Interviewer: The target is a nucleotidyltransferase from Bacteroidales: MKNSIIRILKNYFSTQPIQRAWLFGSVSRGEDGPNSDVDILVEFAPNGQVSLFKHASMMTDLENILKRSVDLVSTGSHIFPWVKENIDNEKILIYERETTR

The starting binder is a nanobody, numbered sequentially along its chain: QVQLVESGGGLVQAGGSLRLSCAASRRGFVLRTMAWFRQAPGKEREFVAKINWNLGTTTYGDSVKGRFTISRDKGKNTVYLQMDSLKPEDTAVYYCAARALSYYDGGFEDSLYWGQGTQVTVSS

The two are predicted to dock like this:
Amino acid sequence: MKNSIIRILKNYFSTQPIQRAWLFGSVSRGEDGPNSDVDILVEFAPNGQVSLFKHASMMTDLENILKRSVDLVSTGSHIFPWVKENIDNEKILIYERETTR
Amino acid sequence: QVQLVESGGGLVQAGGSLRLSCAASRRGFVLRTMAWFRQAPGKEREFVAKINWNLGTTTYGDSVKGRFTISRDKGKNTVYLQMDSLKPEDTAVYYCAARALSYYDGGFEDSLYWGQGTQVTVSS
């Protein structure tokens, strides 16, 4: 389950303005079922001017691909302290864009 | 900021039905999930139902499965809770909740919002 999700996410993010991505939540903890939410933290590319529309479309794309609810949180977002603590405690790096220099 | 306004609460006899509505303020956000919670006096807030805004998939709390139906009207940014076969144990304040990505230059605020609550009282 987790490995197939990671493969899908890596492929999708390679086509998007994403520098890094992490899994967190029940999937990262191995507590997920087939219908559990997929919680993802992303760092957008340094020059990325990712609009609300683009952010929402990425979430919609992923939900349609995975057929599961997706929560896509940006590192640049205002994150509630308890959410940030939970994310920092459990996040697993799953994607990092290769720099060609 | 998303604002949530519940309506449809009231007094009903056991076995009766009520339909709750919760409207999210229009524009400037993208709804992700909407949900209903309830809280009876002296008890902790209990999950009732949720609906994924894009997919329309639903999840129900065990105590309401088969009796309550959550639905949405995407055009009105409104979620509904149809409550059938009501029991006195369903008496509670019902809260609408939403996770929404806020319309913001930069596009990055994904927060949980709560309504003020609406009272449902089920008499014997």

How does it sit?

Designer: It has no reliable pose on the target. Every structure and binding outcome here comes from computation, not experiment. This design is the baseline until another outperforms it.

Interviewer: What does swapping K50F/L101F into the nanobody do?

Designer: It is predicted to diminish binding. These aromatics enter CDR2 and CDR3, but with no dependable pose before or after, contacts cannot explain why.

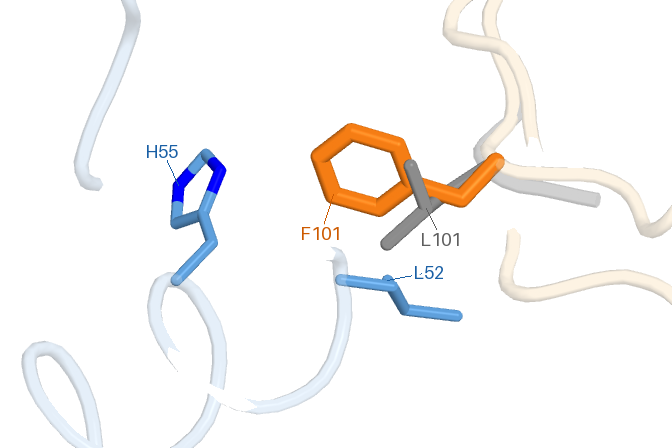
L101F near target L52 and H55, with the old binder overlaid on the new pose: old side chain gray, new orange, target residues blue. Each close-up shows one of several predicted models, with close polar atoms joined by dashes; some don't hold up in repeat predictions, and the text doesn't count them.

Interviewer: And L101Q/F108L?

Designer: Predicted binding diminishes. CDR3 trades a leucine for a polar side chain and loses a ring, and the pose remains unresolved.

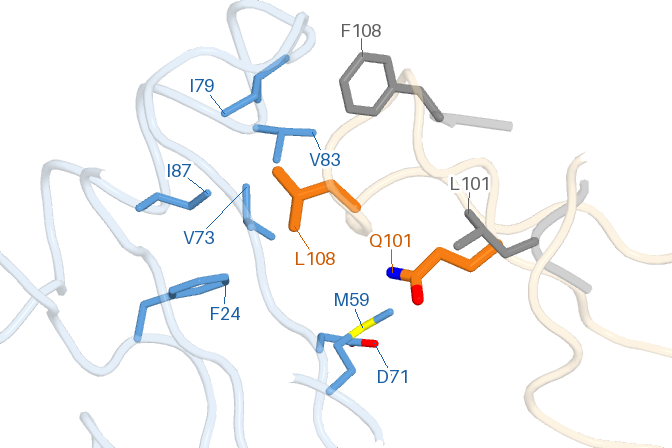
L101Q/F108L near target M59, D71 and I79, with the old binder overlaid on the new pose.

Interviewer: What about F108S/E109L?

Designer: This pair is predicted to boost binding and becomes the baseline. A defined pose emerges, with binder S108 against target H55 and binder L109 grazing target H78. Shedding bulk or negative charge may let CDR3 settle.

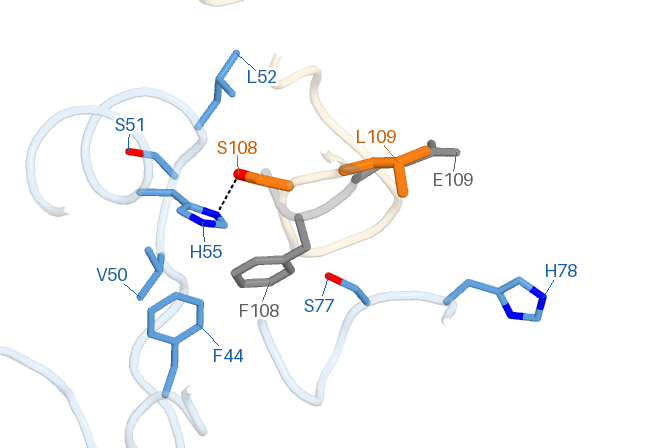
F108S/E109L with target L52, H55, S77 and H78.

Interviewer: How does N52M/R99T fare?

Designer: It is predicted to diminish binding sharply. In the baseline, CDR2's N52 hydrogen-bonds to target E63 and S69, and CDR3's R99 forms a salt bridge with target D71. Methionine and threonine cannot reproduce those interactions, and no clear pose survives.

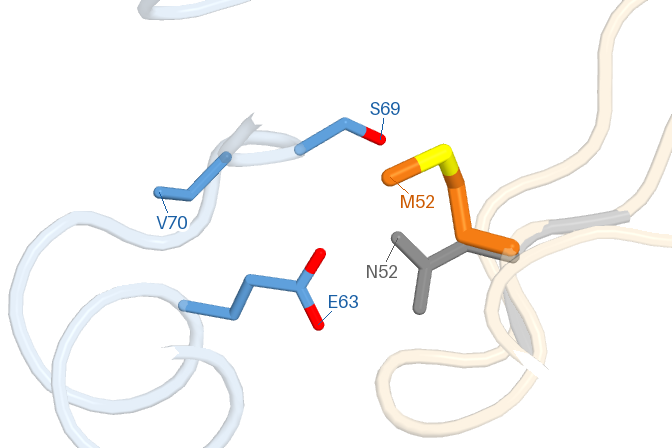
N52M overlaid on the earlier pose, beside target E63, S69 and V70.

Interviewer: And K50R/S102L?

Designer: A steep drop in binding is predicted, with the pose lost. Binder K50 only brushes target D37, and binder S102 target L52. Larger replacements may crowd the interface, though such light contacts explain little.

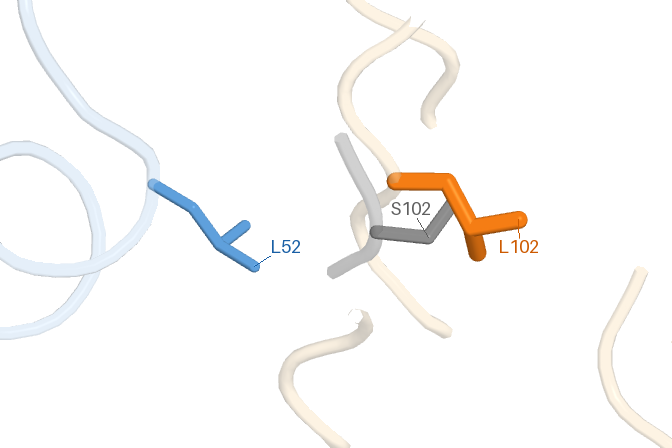
S102L beside target L52.

Interviewer: What happens with N52M/D110L?

Designer: Modelled binding diminishes, and the pose becomes uncertain. Binder D110 lies near target D71, so leucine removes a likely repulsion, but methionine again sacrifices binder N52's hydrogen bonds, perhaps the greater cost.

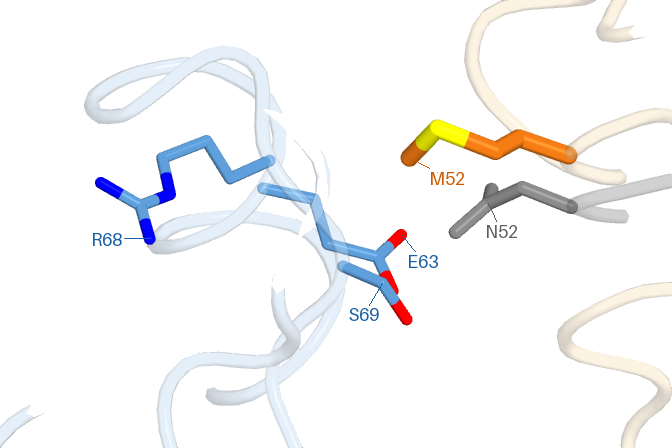
N52M with target E63, R68 and S69.

Interviewer: How about L55F/S102Y/L109Y?

Designer: Together they are predicted to diminish binding greatly. CDR2's L55 normally rests against target E63, K67 and R68, while binder 102 and 109 make glancing contacts. Three new rings may not fit, and no firm pose remains.

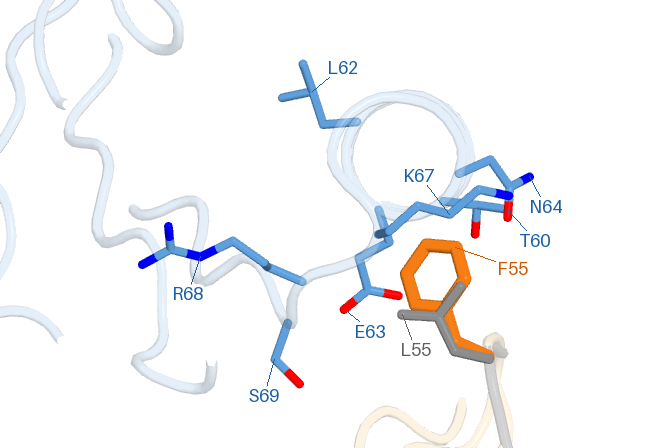
L55F overlaid on the earlier pose, among target E63, K67 and R68.

Interviewer: And G28T/S102T/D110T?

Designer: These are predicted to boost binding greatly, making a new baseline. In CDR1, position 28 goes from grazing target L52 to packing against target F53. Binder T102 still brushes target L52, while binder T110 skims target M59 and D71 without aspartate's charge. Binder S108 gains target L52, and binder L101 loses target M59. Added packing and relieved repulsion plausibly help, but no swap is isolated.

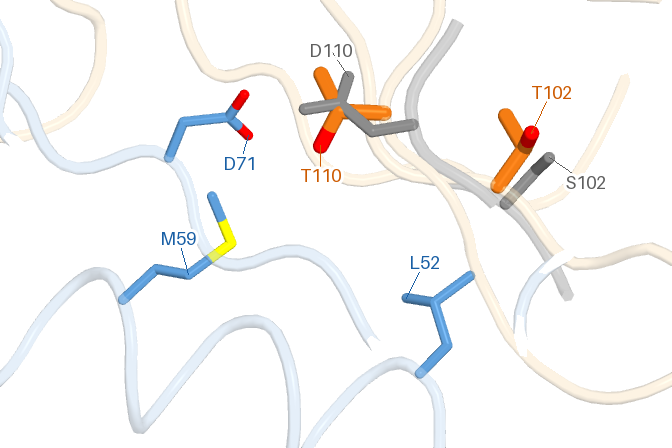
S102T/D110T with target L52, M59 and D71.

Interviewer: What does T28Y/T110M do?

Designer: It is predicted to diminish binding. Binder Y28 gives up threonine's contact with target F53 and merely grazes target L52. Binder M110 and L101 now pack against target M59, and binder R32 gains a hydrogen bond to target T60 as binder N54 loses its packing there. The gains apparently don't cover the losses.

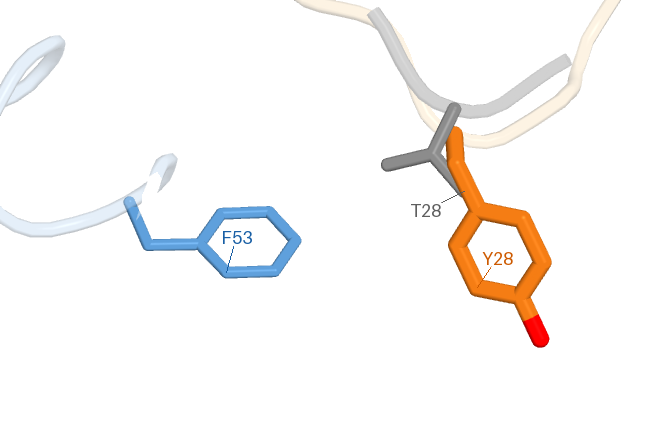
T28Y beside target F53.

Interviewer: And N54R/Y103F/G106A?

Designer: Predicted binding falls steeply, without a reliable pose. CDR2's N54 lies against target T60 and hydrogen-bonds to target E63 and N64, a reach arginine may overshoot. Binder Y103, against target L52, loses its hydroxyl, and binder G106, near target G76, its flexibility. Any could matter.

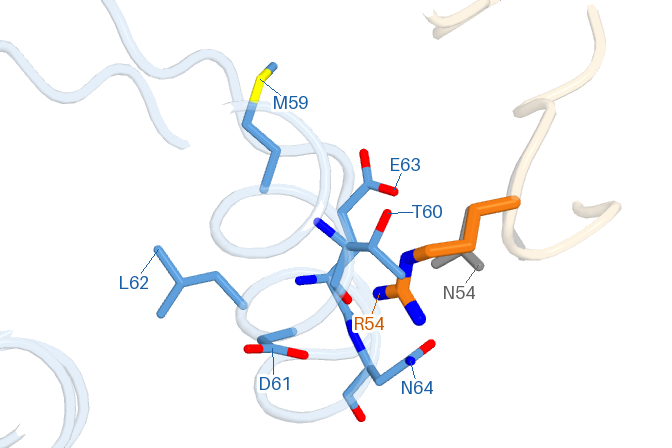
N54R overlaid on the earlier pose, near target T60, E63 and N64.

Interviewer: What about N52P/Y104F/G107A?

Designer: That trio is predicted to diminish binding severely, leaving the placement unclear. Proline removes binder N52's hydrogen-bonding amide and constrains CDR2. Binder Y104 packs against target S77 and H78 and hydrogen-bonds to the latter's backbone, which phenylalanine's side chain cannot do. Binder G107 has no consistent contact to lose.

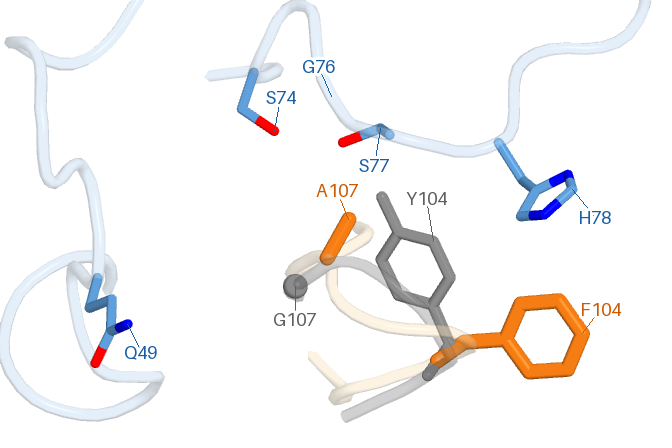
Y104F/G107A near target G76, S77 and H78.

Interviewer: How does V30Y/L101M compare?

Designer: Expected binding diminishes. In CDR1, Y30 keeps valine's contacts with target L52, F53 and A56. Binder M101 keeps leucine's with target L52, H55 and A56, adding M59. But binder T28 leaves target F53, binder N54 stops packing on target T60, and binder S108 shifts from target L52 to H55. Larger side chains seem to unsettle their neighbours.

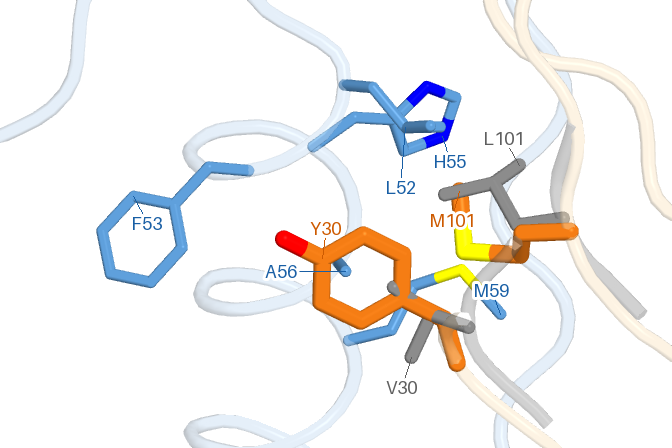
V30Y/L101M with target L52, F53, H55, A56 and M59.

Interviewer: And L55A/R99Y/T102V?

Designer: The prediction is greatly diminished binding, with no settled pose. Alanine shortens binder L55, which probably covers the nonpolar stretches of target E63, K67 and R68. Tyrosine removes the salt bridge to target D71, and valine drops a hydroxyl near target L52.

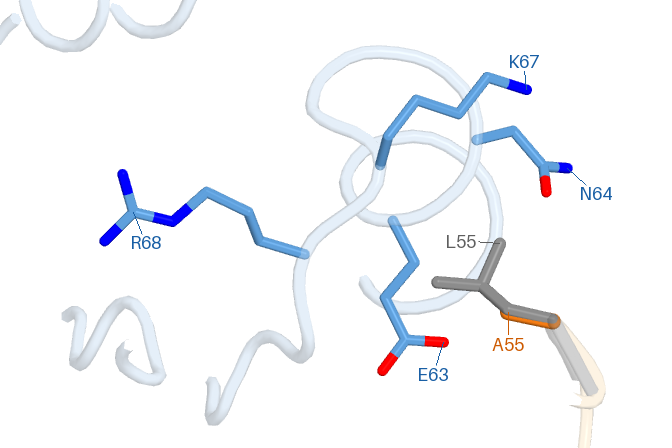
L55A overlaid on the earlier pose, near target E63, K67 and R68.

Interviewer: What comes of V30P/L101I?

Designer: Computed binding diminishes sharply, and the pose is lost. Both original residues press on the target helix around L52 and A56. Proline restricts the backbone and isoleucine branches closer to it than leucine, so shape may matter as much as hydrophobicity.

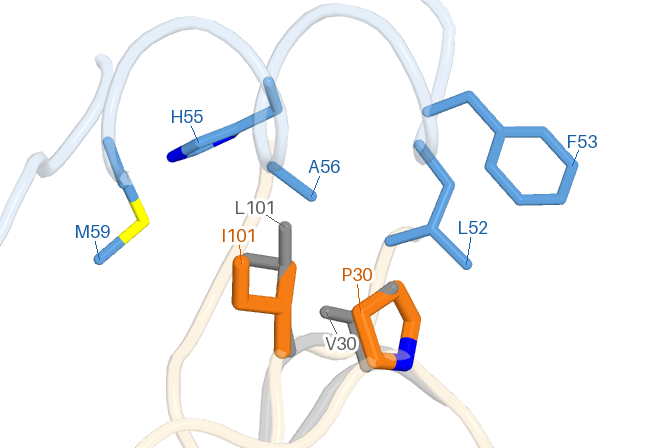
V30P/L101I with target L52, F53, H55 and A56.

Interviewer: And R32F/L101E/Y103W?

Designer: They are predicted to diminish binding heavily, leaving no trustworthy pose. CDR1's R32 lies against target M59 and forms a salt bridge with target E63, which phenylalanine cannot keep. Glutamate brings charge to a largely nonpolar patch, and tryptophan adds bulk beside target L52.

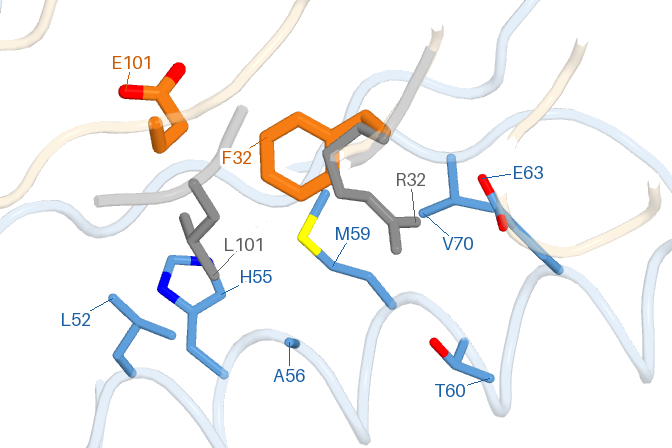
R32F/L101E overlaid on the earlier pose, near target L52, M59 and E63.

Interviewer: What about Y104G/D105S?

Designer: A boost in binding is predicted, and this becomes the baseline. Binder G104 gives up tyrosine's contacts with target S77 and H78. Binder S105 hydrogen-bonds to target H78, as aspartate did through its backbone, and binder L109 now packs against target S77. A more flexible, less charged CDR3 may seat better; the tyrosine is evidently dispensable here.

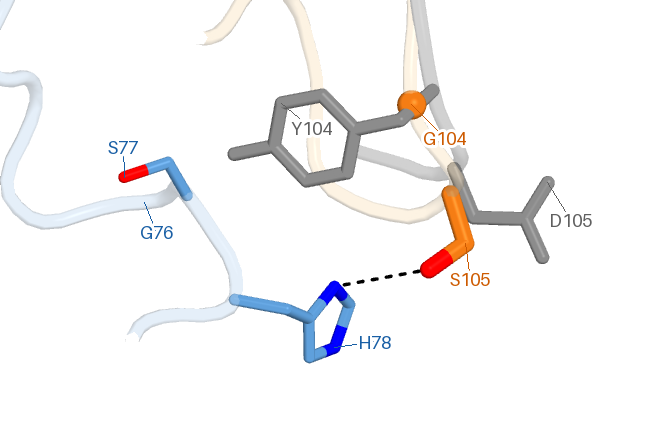
Y104G/D105S with target G76, S77 and H78.

Interviewer: And L55Y/Y103F?

Designer: Modelled binding drops steeply, with no clear pose. Binder Y103 now both packs against target L52 and hydrogen-bonds to its backbone, a bond phenylalanine's side chain cannot make. Tyrosine at binder 55 may also fit poorly against target E63, K67 and R68.

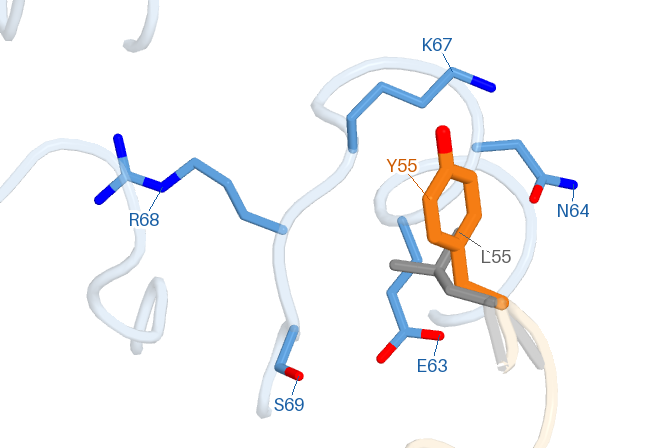
L55Y overlaid on the earlier pose, beside target E63, K67 and R68.

Interviewer: How does R99Y/L101I fare?

Designer: It is predicted to diminish binding greatly, and the pose is again uncertain. It removes the charge paired with target D71 and reshapes the side chain against target L52, H55 and A56. Their separate costs are unknown.

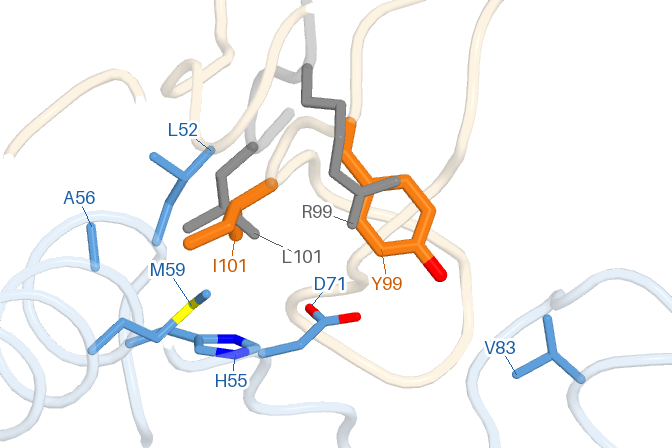
R99Y/L101I with target L52, H55, A56 and D71.

Interviewer: Which design comes out best?

Designer: The one carrying G28T/S102T/Y104G/D105S/F108S/E109L/D110T, with a confidently modelled interface and far better predicted binding than the start: QVQLVESGGGLVQAGGSLRLSCAASRRTFVLRTMAWFRQAPGKEREFVAKINWNLGTTTYGDSVKGRFTISRDKGKNTVYLQMDSLKPEDTAVYYCAARALTYGSGGSLTSLYWGQGTQVTVSS

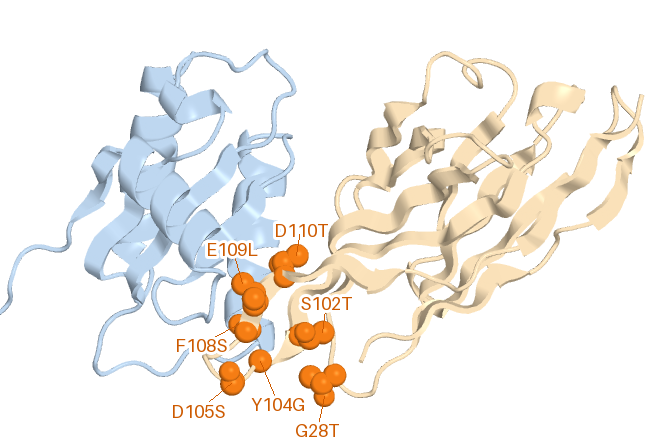
The final complex, target pale blue and binder pale orange, with side chains that differ from the start as orange spheres.

Interviewer: What does this target want from a binder?

Designer: The predictions favor closely fitted packing on the target helix bearing L52, F53, H55 and A56. The binder supplies it through threonine at 28, valine at 30, leucine at 101 and tyrosine at 103, which also hydrogen-bonds to the target backbone.

They also favor matched polar partners: binder arginines at 32 and 99 for target E63 and D71, and binder asparagines at 52 and 54 for target E63, N64 and S69. Leucine suits binder 55, against target K67 and R68, and binder 109, against target S77. Serines at binder 105 and 108 hydrogen-bond to target H78 and H55.

They disfavor an acidic side chain near target D71, extra bulk at binder 28, 30, 55 or 102, reshaping binder L101, and removing those salt bridges and hydrogen bonds. Since every swap comes with others, these preferences are inferred from combinations.